# An Antibody Fv against a YCII-Related Domain Protein, One Mutant at a Time

## The starting design

The target was a YCII-related domain-containing protein, and the binder was an antibody Fv: one heavy-chain and one light-chain variable domain. Numbering ran sequentially along each chain.

Target: MFVLELSYTAPLEAVDALLPDHVAWLDGLYEQGVFLASGRKEPREGGVILAVAGDRARIEEITAGDPFVRAGVCAYRVTEFVATKTAPGLERYRETLG

Starting design: VH: EVQLVQSGPEVKKPGASIKVSCRASGYTSTNSFITWVRQAPGQGLEWMGWILMLKGIFNSAQKFQGRVTMTTDTSTSTAYMEVRSLRSDDTAVYYCARRVVTSYPDGLKEYWGQGTLVTVSS VL: DIVMTQSPLSLPVTLGQPASISCRSSRGASSGSSSTRLNWFQQRPGQSPRRLIHNVSNRLSGVPDRFSGSGSRTDFTLKISRVEAEDVGVYYCMQDGRKYSTFGQGTKVEIK

This is the structural model for those sequences.
Amino acid sequence: MFVLELSYTAPLEAVDALLPDHVAWLDGLYEQGVFLASGRKEPREGGVILAVAGDRARIEEITAGDPFVRAGVCAYRVTEFVATKTAPGLERYRETLG
Amino acid sequence: EVQLVQSGPEVKKPGASIKVSCRASGYTSTNSFITWVRQAPGQGLEWMGWILMLKGIFNSAQKFQGRVTMTTDTSTSTAYMEVRSLRSDDTAVYYCARRVVTSYPDGLKEYWGQGTLVTVSS
Amino acid sequence: DIVMTQSPLSLPVTLGQPASISCRSSRGASSGSSSTRLNWFQQRPGQSPRRLIHNVSNRLSGVPDRFSGSGSRTDFTLKISRVEAEDVGVYYCMQDGRKYSTFGQGTKVEIK
């Protein structure tokens, strides 16, 4: 499982101008079952995405396709973790240590 | 290697307009965020605005609104910045800059054009 | 617009010694309660500007680690831990956390 931390690298107004394209990209990855949850950081310095499918190479390819990244207004930091515990109702995402 | 090549120096009369070009070569990117900055002789840097190349959406500093237009030609990877109704205090070197982000924080680079001297005199 | 005020405006330094440049904004550089969107630029004599630091403390690719940025809200600092001959030039702070970005007036660094 992956935490995708998005940081803004350009003025917020430039980020906001691309927000509809970014949301369309997010919707596509939710539809594919890759993304589970996402949101804006507080304070507004970026966002966070929880990815539940793929390996690191695929996740990095996916983030490179984000309209924010393609335009040079944001950057990602990808953290991989093993989700050994989940909330009730999310057991299908639980992982085991090998 | 990314290079930003700007149009050559120009001399203009007050009331005329100038259109400065900024072309990316080498490492290609038609989807860039382009910043425009100017510097009057012997003075500091002044932010003019930015343009998103793919969307053609731009913003300019409040003092330039109404007389600055920024445009792009994605087929040639070129950004343009036009200043209308030129005054003598628009005499400056005009720079473009482009940011490339491949990873955070270590993959952030920024490239600058060589600058374009625009002289406004009667 | 947010006014960015640098201090000092002229900074004579000795090779190998540390240098420090201050930047103060007239208001918080972003609308949030966090660290501001504060950047540092270098312009060597006769050259185009170069961004050194973005978002207070993050060095751009290829910027030597002797450059460091710090600060919050309205008060920011660029430090050079050991000045080298190639560090001569003018240094600018710039905020891009509001609708209109603004530069400081610049600090000229010279070897004495």

Both the structures and the binding outcomes here came from computation; nothing was measured at the bench.

In the starting model, heavy-chain W50 lay against target E13 and A14, while heavy-chain K55 formed a salt bridge with target D21. Heavy-chain F33 sat among target A10, P11, A14 and V73, and the third heavy-chain loop reached T9, G72 and A75. From the light chain, R37 and N55 hydrogen-bonded to the target backbone around Y8, and K99 rested on E13. Each mutant below was compared with the working design, meaning the best one so far.

## Heavy-chain N59E and V101I

Our first mutant changed two heavy-chain residues. N59 hydrogen-bonded to target E13, and V101 packed against G72 and A75. What would a negative charge at 59 and a bulkier side chain at 101 do?

The mutant underperformed in silico, and the working design stayed put. The model gave no trustworthy placement for either new residue. One likely problem was E59, whose negative charge would have faced the like charge of E13.

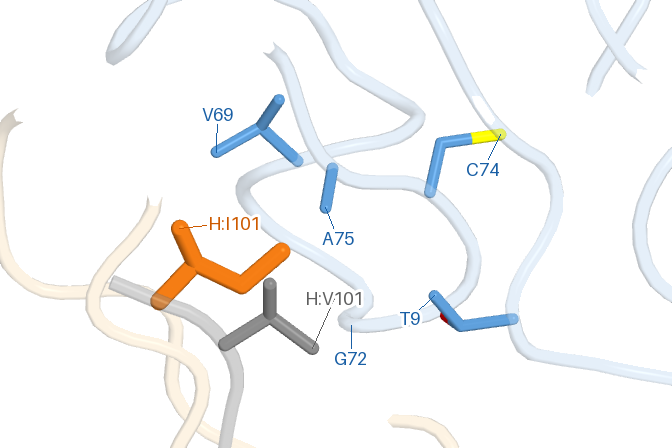
Heavy-chain V101I, with the old side chain in gray, the new one in orange and target residues T9, V69, G72, C74 and A75 in blue. In every panel, a dashed line is a polar contact in that particular model; only those that persist from model to model count as bonds in the text.

## Heavy-chain S32K and W50V

Next came S32, which only grazed target A71, and W50, the tryptophan lying over E13 and A14. Lysine replaced the first and valine the second.

Predicted affinity decreased, so neither mutation was kept. Again the new contacts could not be read with confidence. Valine offers much less surface than tryptophan, and that loss may have contributed, though S32K changed at the same time.

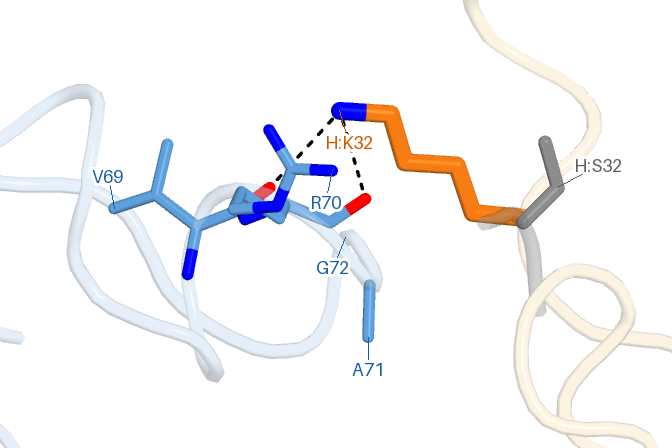
Heavy-chain S32K, shown with target residues V69, R70, A71 and G72.

## Heavy-chain N59T with light-chain S34R and N55M

This mutant returned to heavy-chain N59 and its hydrogen bond to E13, now trying threonine. In the light chain, S34, which packed on target P43, became arginine, and N55, which hydrogen-bonded to the backbone of Y8, became methionine.

The prediction called it level with the working design, which was retained. T59 made no steady contact and R34 merely brushed P43, but M55 packed on E45, and neighboring light-chain S35 picked up a hydrogen bond to E45. Those gains may have offset the losses.

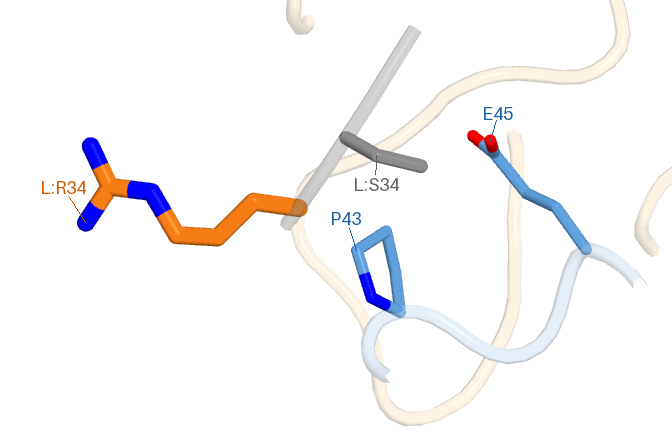
Light-chain S34R, shown with target residues P43 and E45.

## Heavy-chain S103V and light-chain S35P

Two serines at the edge of the interface were changed here. Heavy-chain S103 had slight contact with target A75, and light-chain S35 had slight contact with E45.

The mutant came out ahead in the prediction and became the new working design, carrying both mutations. V103 now lay near E60, T63, Y76 and V78, while P35 packed on E45. Some packing was lost elsewhere, on T9, P11 and E13. A nonpolar valine probably suited its partly greasy surroundings better than serine, but the pair was never separated.

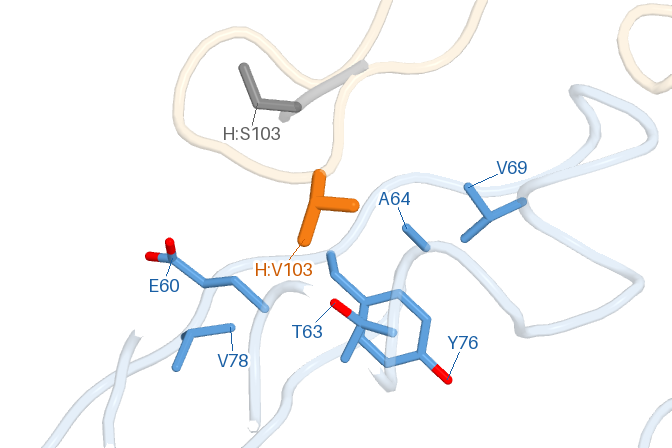
Heavy-chain S103V, shown with target residues E60, T63, A64, V69, Y76 and V78.

## Heavy-chain F33L and P105I

F33 packed on target A10, P11, A14 and V73, and its backbone hydrogen-bonded with that of A71. P105 had no steady contact. The mutations were to leucine and isoleucine.

This mutant outperformed the working design in silico and replaced it. L33 gave up the packing but kept the backbone bond to A71. I105 packed on A75 and formed a backbone hydrogen bond with Y76. The likeliest reason is that the new contacts at 105 outweighed the trimming at 33, though the data cannot divide the credit.

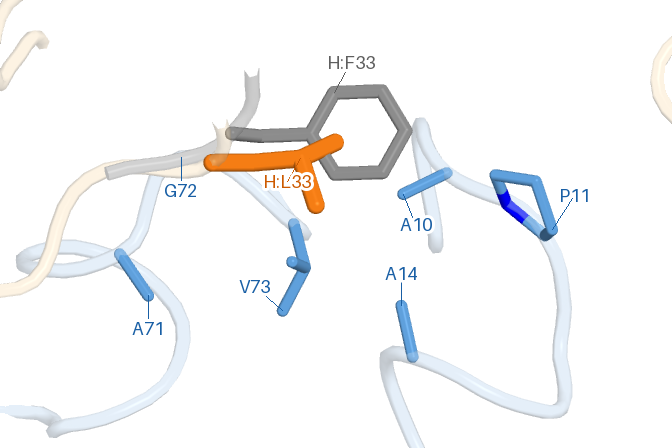
Heavy-chain F33L, shown with target residues A10, P11, A14, A71, G72 and V73.

## Heavy-chain R99S and light-chain S31F

Heavy-chain R99 was busy: it hydrogen-bonded to the backbone of target T9 and G72, bonded to T9 itself, and packed there too. Light-chain S31 touched nothing steadily. They became serine and phenylalanine.

Predicted affinity went down, and the working design was unchanged. S99 only skimmed A71 and G72, and F31 found no steady partner. Light-chain R37 moved onto T9 and A10, apparently without making up the difference. Serine was probably too short to replace arginine's hydrogen bonds.

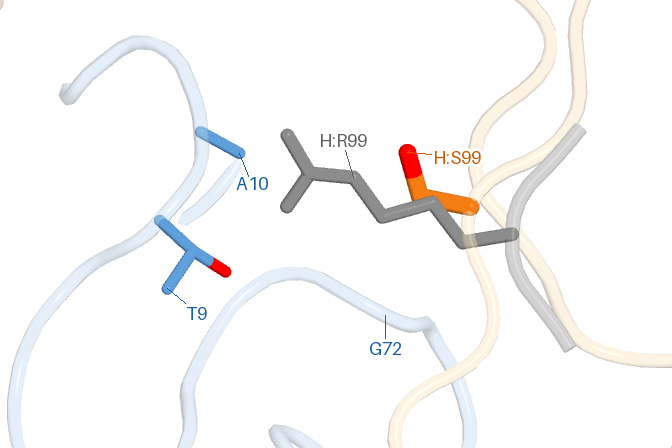
Heavy-chain R99S, shown with target residues T9, A10 and G72.

## Heavy-chain R99N and light-chain R37I

Position 99 came up again, this time with asparagine. Its partner mutation was at light-chain R37, which packed on target Y8 and hydrogen-bonded to the backbone of A10; isoleucine took its place.

There was little to choose between this mutant and the working design, so the latter stayed. N99 kept a hydrogen bond to the backbone of G72 and packed there, while I37 had no steady contact. Asparagine's polar side chain may have preserved enough of arginine's role to hold the ranking level.

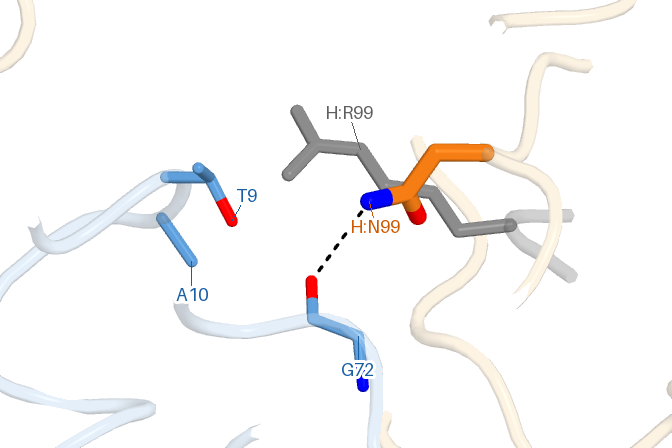
Heavy-chain R99N, shown with target residues T9, A10 and G72.

## Heavy-chain S29I and light-chain H54S

Heavy-chain S29 had no steady contact, and light-chain H54 just grazed target T9. Isoleucine and serine were the replacements.

Predicted binding was essentially unchanged, and neither mutation was carried forward. Neither new residue made a steady contact, which fits two positions that contributed little in this model.

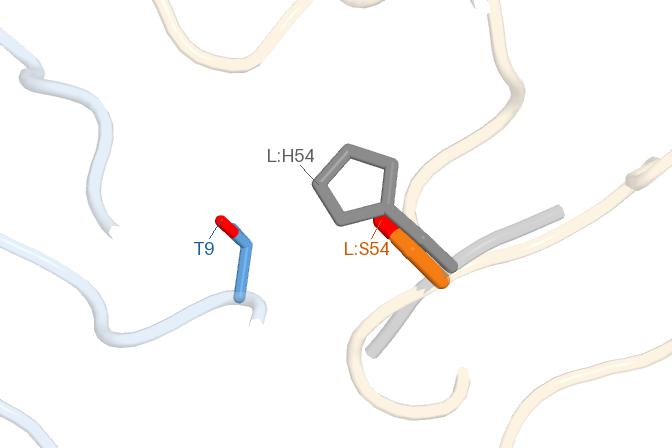
Light-chain H54S, shown with target residue T9.

## Heavy-chain R99N and V101P with light-chain R37I

Here the R99N and R37I pair returned with a third mutation, V101P. In the working design, R99 bonded to T9 and G72, V101 packed on V69 and R70, and R37 held Y8 and A10.

The mutant came out far ahead in the prediction, and all three mutations entered the working design. N99 kept its bond to the G72 backbone, P101 packed on R70, and I37 packed on Y8. Since the pair alone had ranked level, V101P accounts for the jump, at least in their company. P101 gained no new contact, so the benefit may lie in proline's rigidity, which could steady the loop.

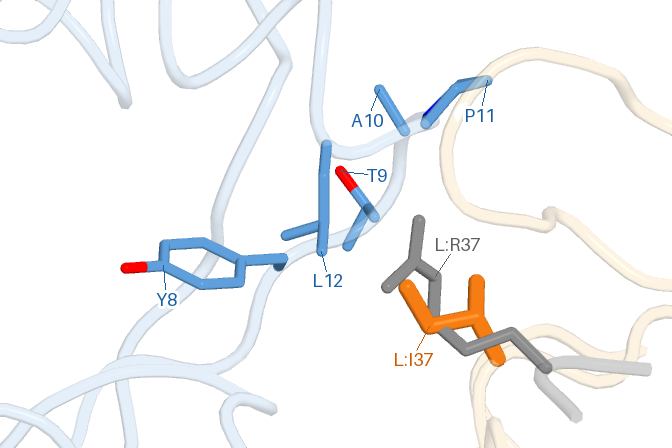
Light-chain R37I, shown with target residues Y8, T9, A10, P11 and L12.

## Heavy-chain I57K and light-chain R98S

Heavy-chain I57 lightly touched target A17. Light-chain R98 packed on L12, and its backbone hydrogen-bonded with L12 and E13. These became lysine and serine.

The mutant fell behind in the prediction and was set aside. K57 still made only light contact, with E13 and A17, and S98 kept its packing but lost the backbone bond to L12. Serine's smaller side chain may have held that edge less firmly.

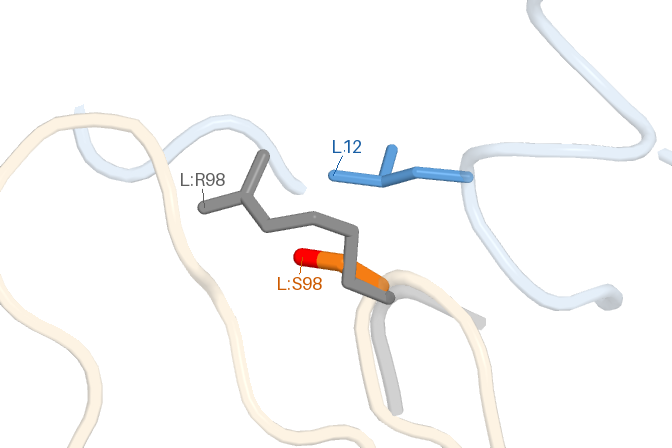
Light-chain R98S, shown with target residue L12.

## Heavy-chain S32E and I105L with light-chain N55D

Heavy-chain S32 skimmed target R70 and A71; I105 packed on A75 and shared a backbone hydrogen bond with Y76. Light-chain N55 bonded to the Y8 backbone. The new residues were glutamate, leucine and aspartate.

Predicted affinity decreased, leaving the working design in place. L105 kept the Y76 bond and packed on S7 and A75, so its contacts looked sound. D55, however, lost the Y8 bond and sat close to E45, where like charges probably repelled.

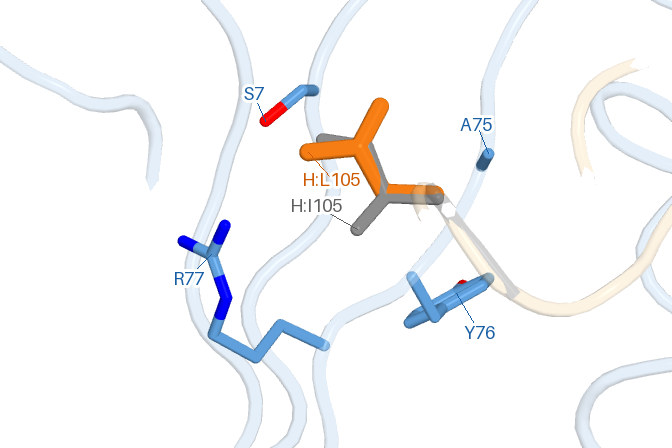
Heavy-chain I105L, shown with target residues S7, A75, Y76 and R77.

## Heavy-chain K55R and P101W

K55 packed on target L18 and formed a salt bridge with D21, while P101 packed on R70. Arginine kept the charge at 55; tryptophan brought a large aromatic to 101.

This one underperformed by a wide margin in silico, and the working design held. R55 kept the salt bridge, and W101 packed on V69 and A75, yet N99 lost its bond to G72 and V103 its backbone bond to Y76. Tryptophan's bulk probably disturbed the loop.

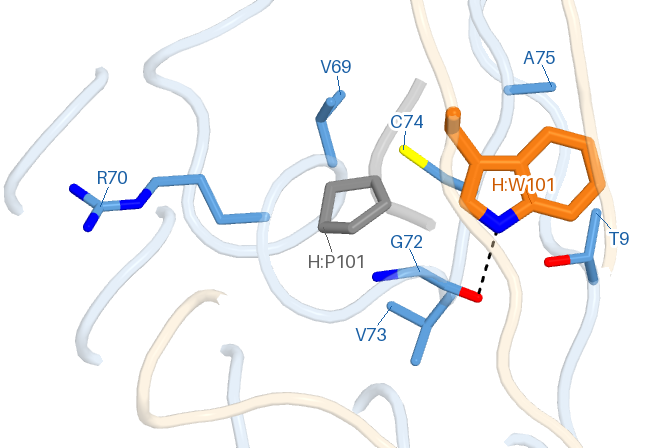
Heavy-chain P101W, shown with target residues T9, V69, R70, G72, V73, C74 and A75.

## Light-chain S33N and Y100T

Both mutations were in the light chain. S33 barely met target P43, and Y100 had no steady contact.

The mutant ranked below the working design and was dropped. N33 and T100 touched the target no more than their predecessors had. Contacts from I37, N55 and D96 disappeared, but nothing at the mutated positions explains why.

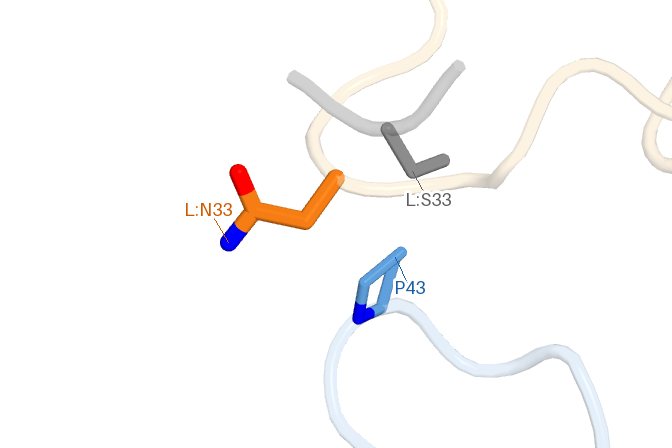
Light-chain S33N, shown with target residue P43.

## Heavy-chain T102V and light-chain K99R

Heavy-chain T102 grazed target V69 and C74. Light-chain K99 packed on E13 and formed a salt bridge with it. Valine and arginine went in.

The prediction put this mutant behind, so nothing changed. R99 in the light chain kept both the packing and the salt bridge, while V102 had no steady contact. Heavy-chain V103 lost its hold on T63, A64 and the Y76 backbone; the contacts do not show which mutation was responsible.

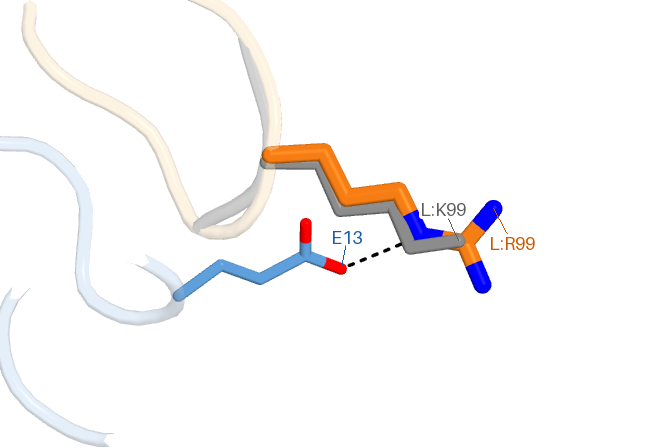
Light-chain K99R, shown with target residue E13.

## Heavy-chain S32L and L108G with light-chain T36H

All three old residues had only slight contacts: heavy-chain S32 with target R70 and A71, heavy-chain L108 with T9, and light-chain T36 with E45.

Predicted affinity dropped, and the working design survived intact. L32 and H36 touched the same residues just as lightly, and G108 touched nothing steadily. Light-chain N55 lost its bond to Y8, but the contacts offer no clear cause.

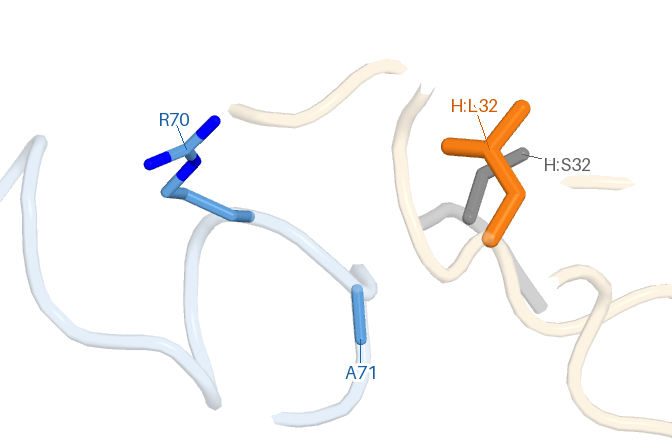
Heavy-chain S32L, shown with target residues R70 and A71.

## The final design

The best design overall was the mutant that introduced V101P. Relative to the start, it carried heavy-chain F33L, R99N, V101P, S103V and P105I, and light-chain S35P and R37I. It was predicted to bind far better than the starting design.

Final design: VH: EVQLVQSGPEVKKPGASIKVSCRASGYTSTNSLITWVRQAPGQGLEWMGWILMLKGIFNSAQKFQGRVTMTTDTSTSTAYMEVRSLRSDDTAVYYCARNVPTVYIDGLKEYWGQGTLVTVSS VL: DIVMTQSPLSLPVTLGQPASISCRSSRGASSGSSPTILNWFQQRPGQSPRRLIHNVSNRLSGVPDRFSGSGSRTDFTLKISRVEAEDVGVYYCMQDGRKYSTFGQGTKVEIK

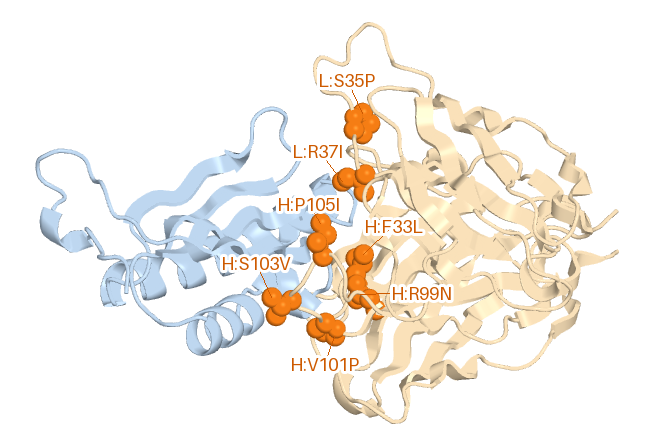
The whole final complex, with the target in pale blue, the binder in pale orange and the side chains that differ from the start as orange spheres.

## What this target wants from a binder

The predictions favor a compact third heavy-chain loop. Proline at 101 has the clearest support; isoleucine and tryptophan there both came out behind, though each had a companion mutation. Nonpolar V103 and I105 reach T63, A64 and A75 and add backbone bonds to Y76. At 99, a side chain that can hydrogen-bond to the G72 backbone seems useful: asparagine managed it, serine did not.

Around the acidic residues, the model favors heavy-chain K55 facing D21, light-chain K99 facing E13, and the broad aromatic W50 beside E13 and A14. Added negative charge is best avoided at heavy-chain 59, near E13, and at light-chain 55, near E45, where asparagine can instead bond to the Y8 backbone. Both warnings come from combined mutations.

Small contacts deserve care too. Heavy-chain S32 barely touched the target, yet lysine, glutamate and leucine there all belonged to mutants that fell behind, so keeping serine is the safer bet. And a salt bridge that survives a mutation, as with K55R and K99R, does not guarantee a better prediction.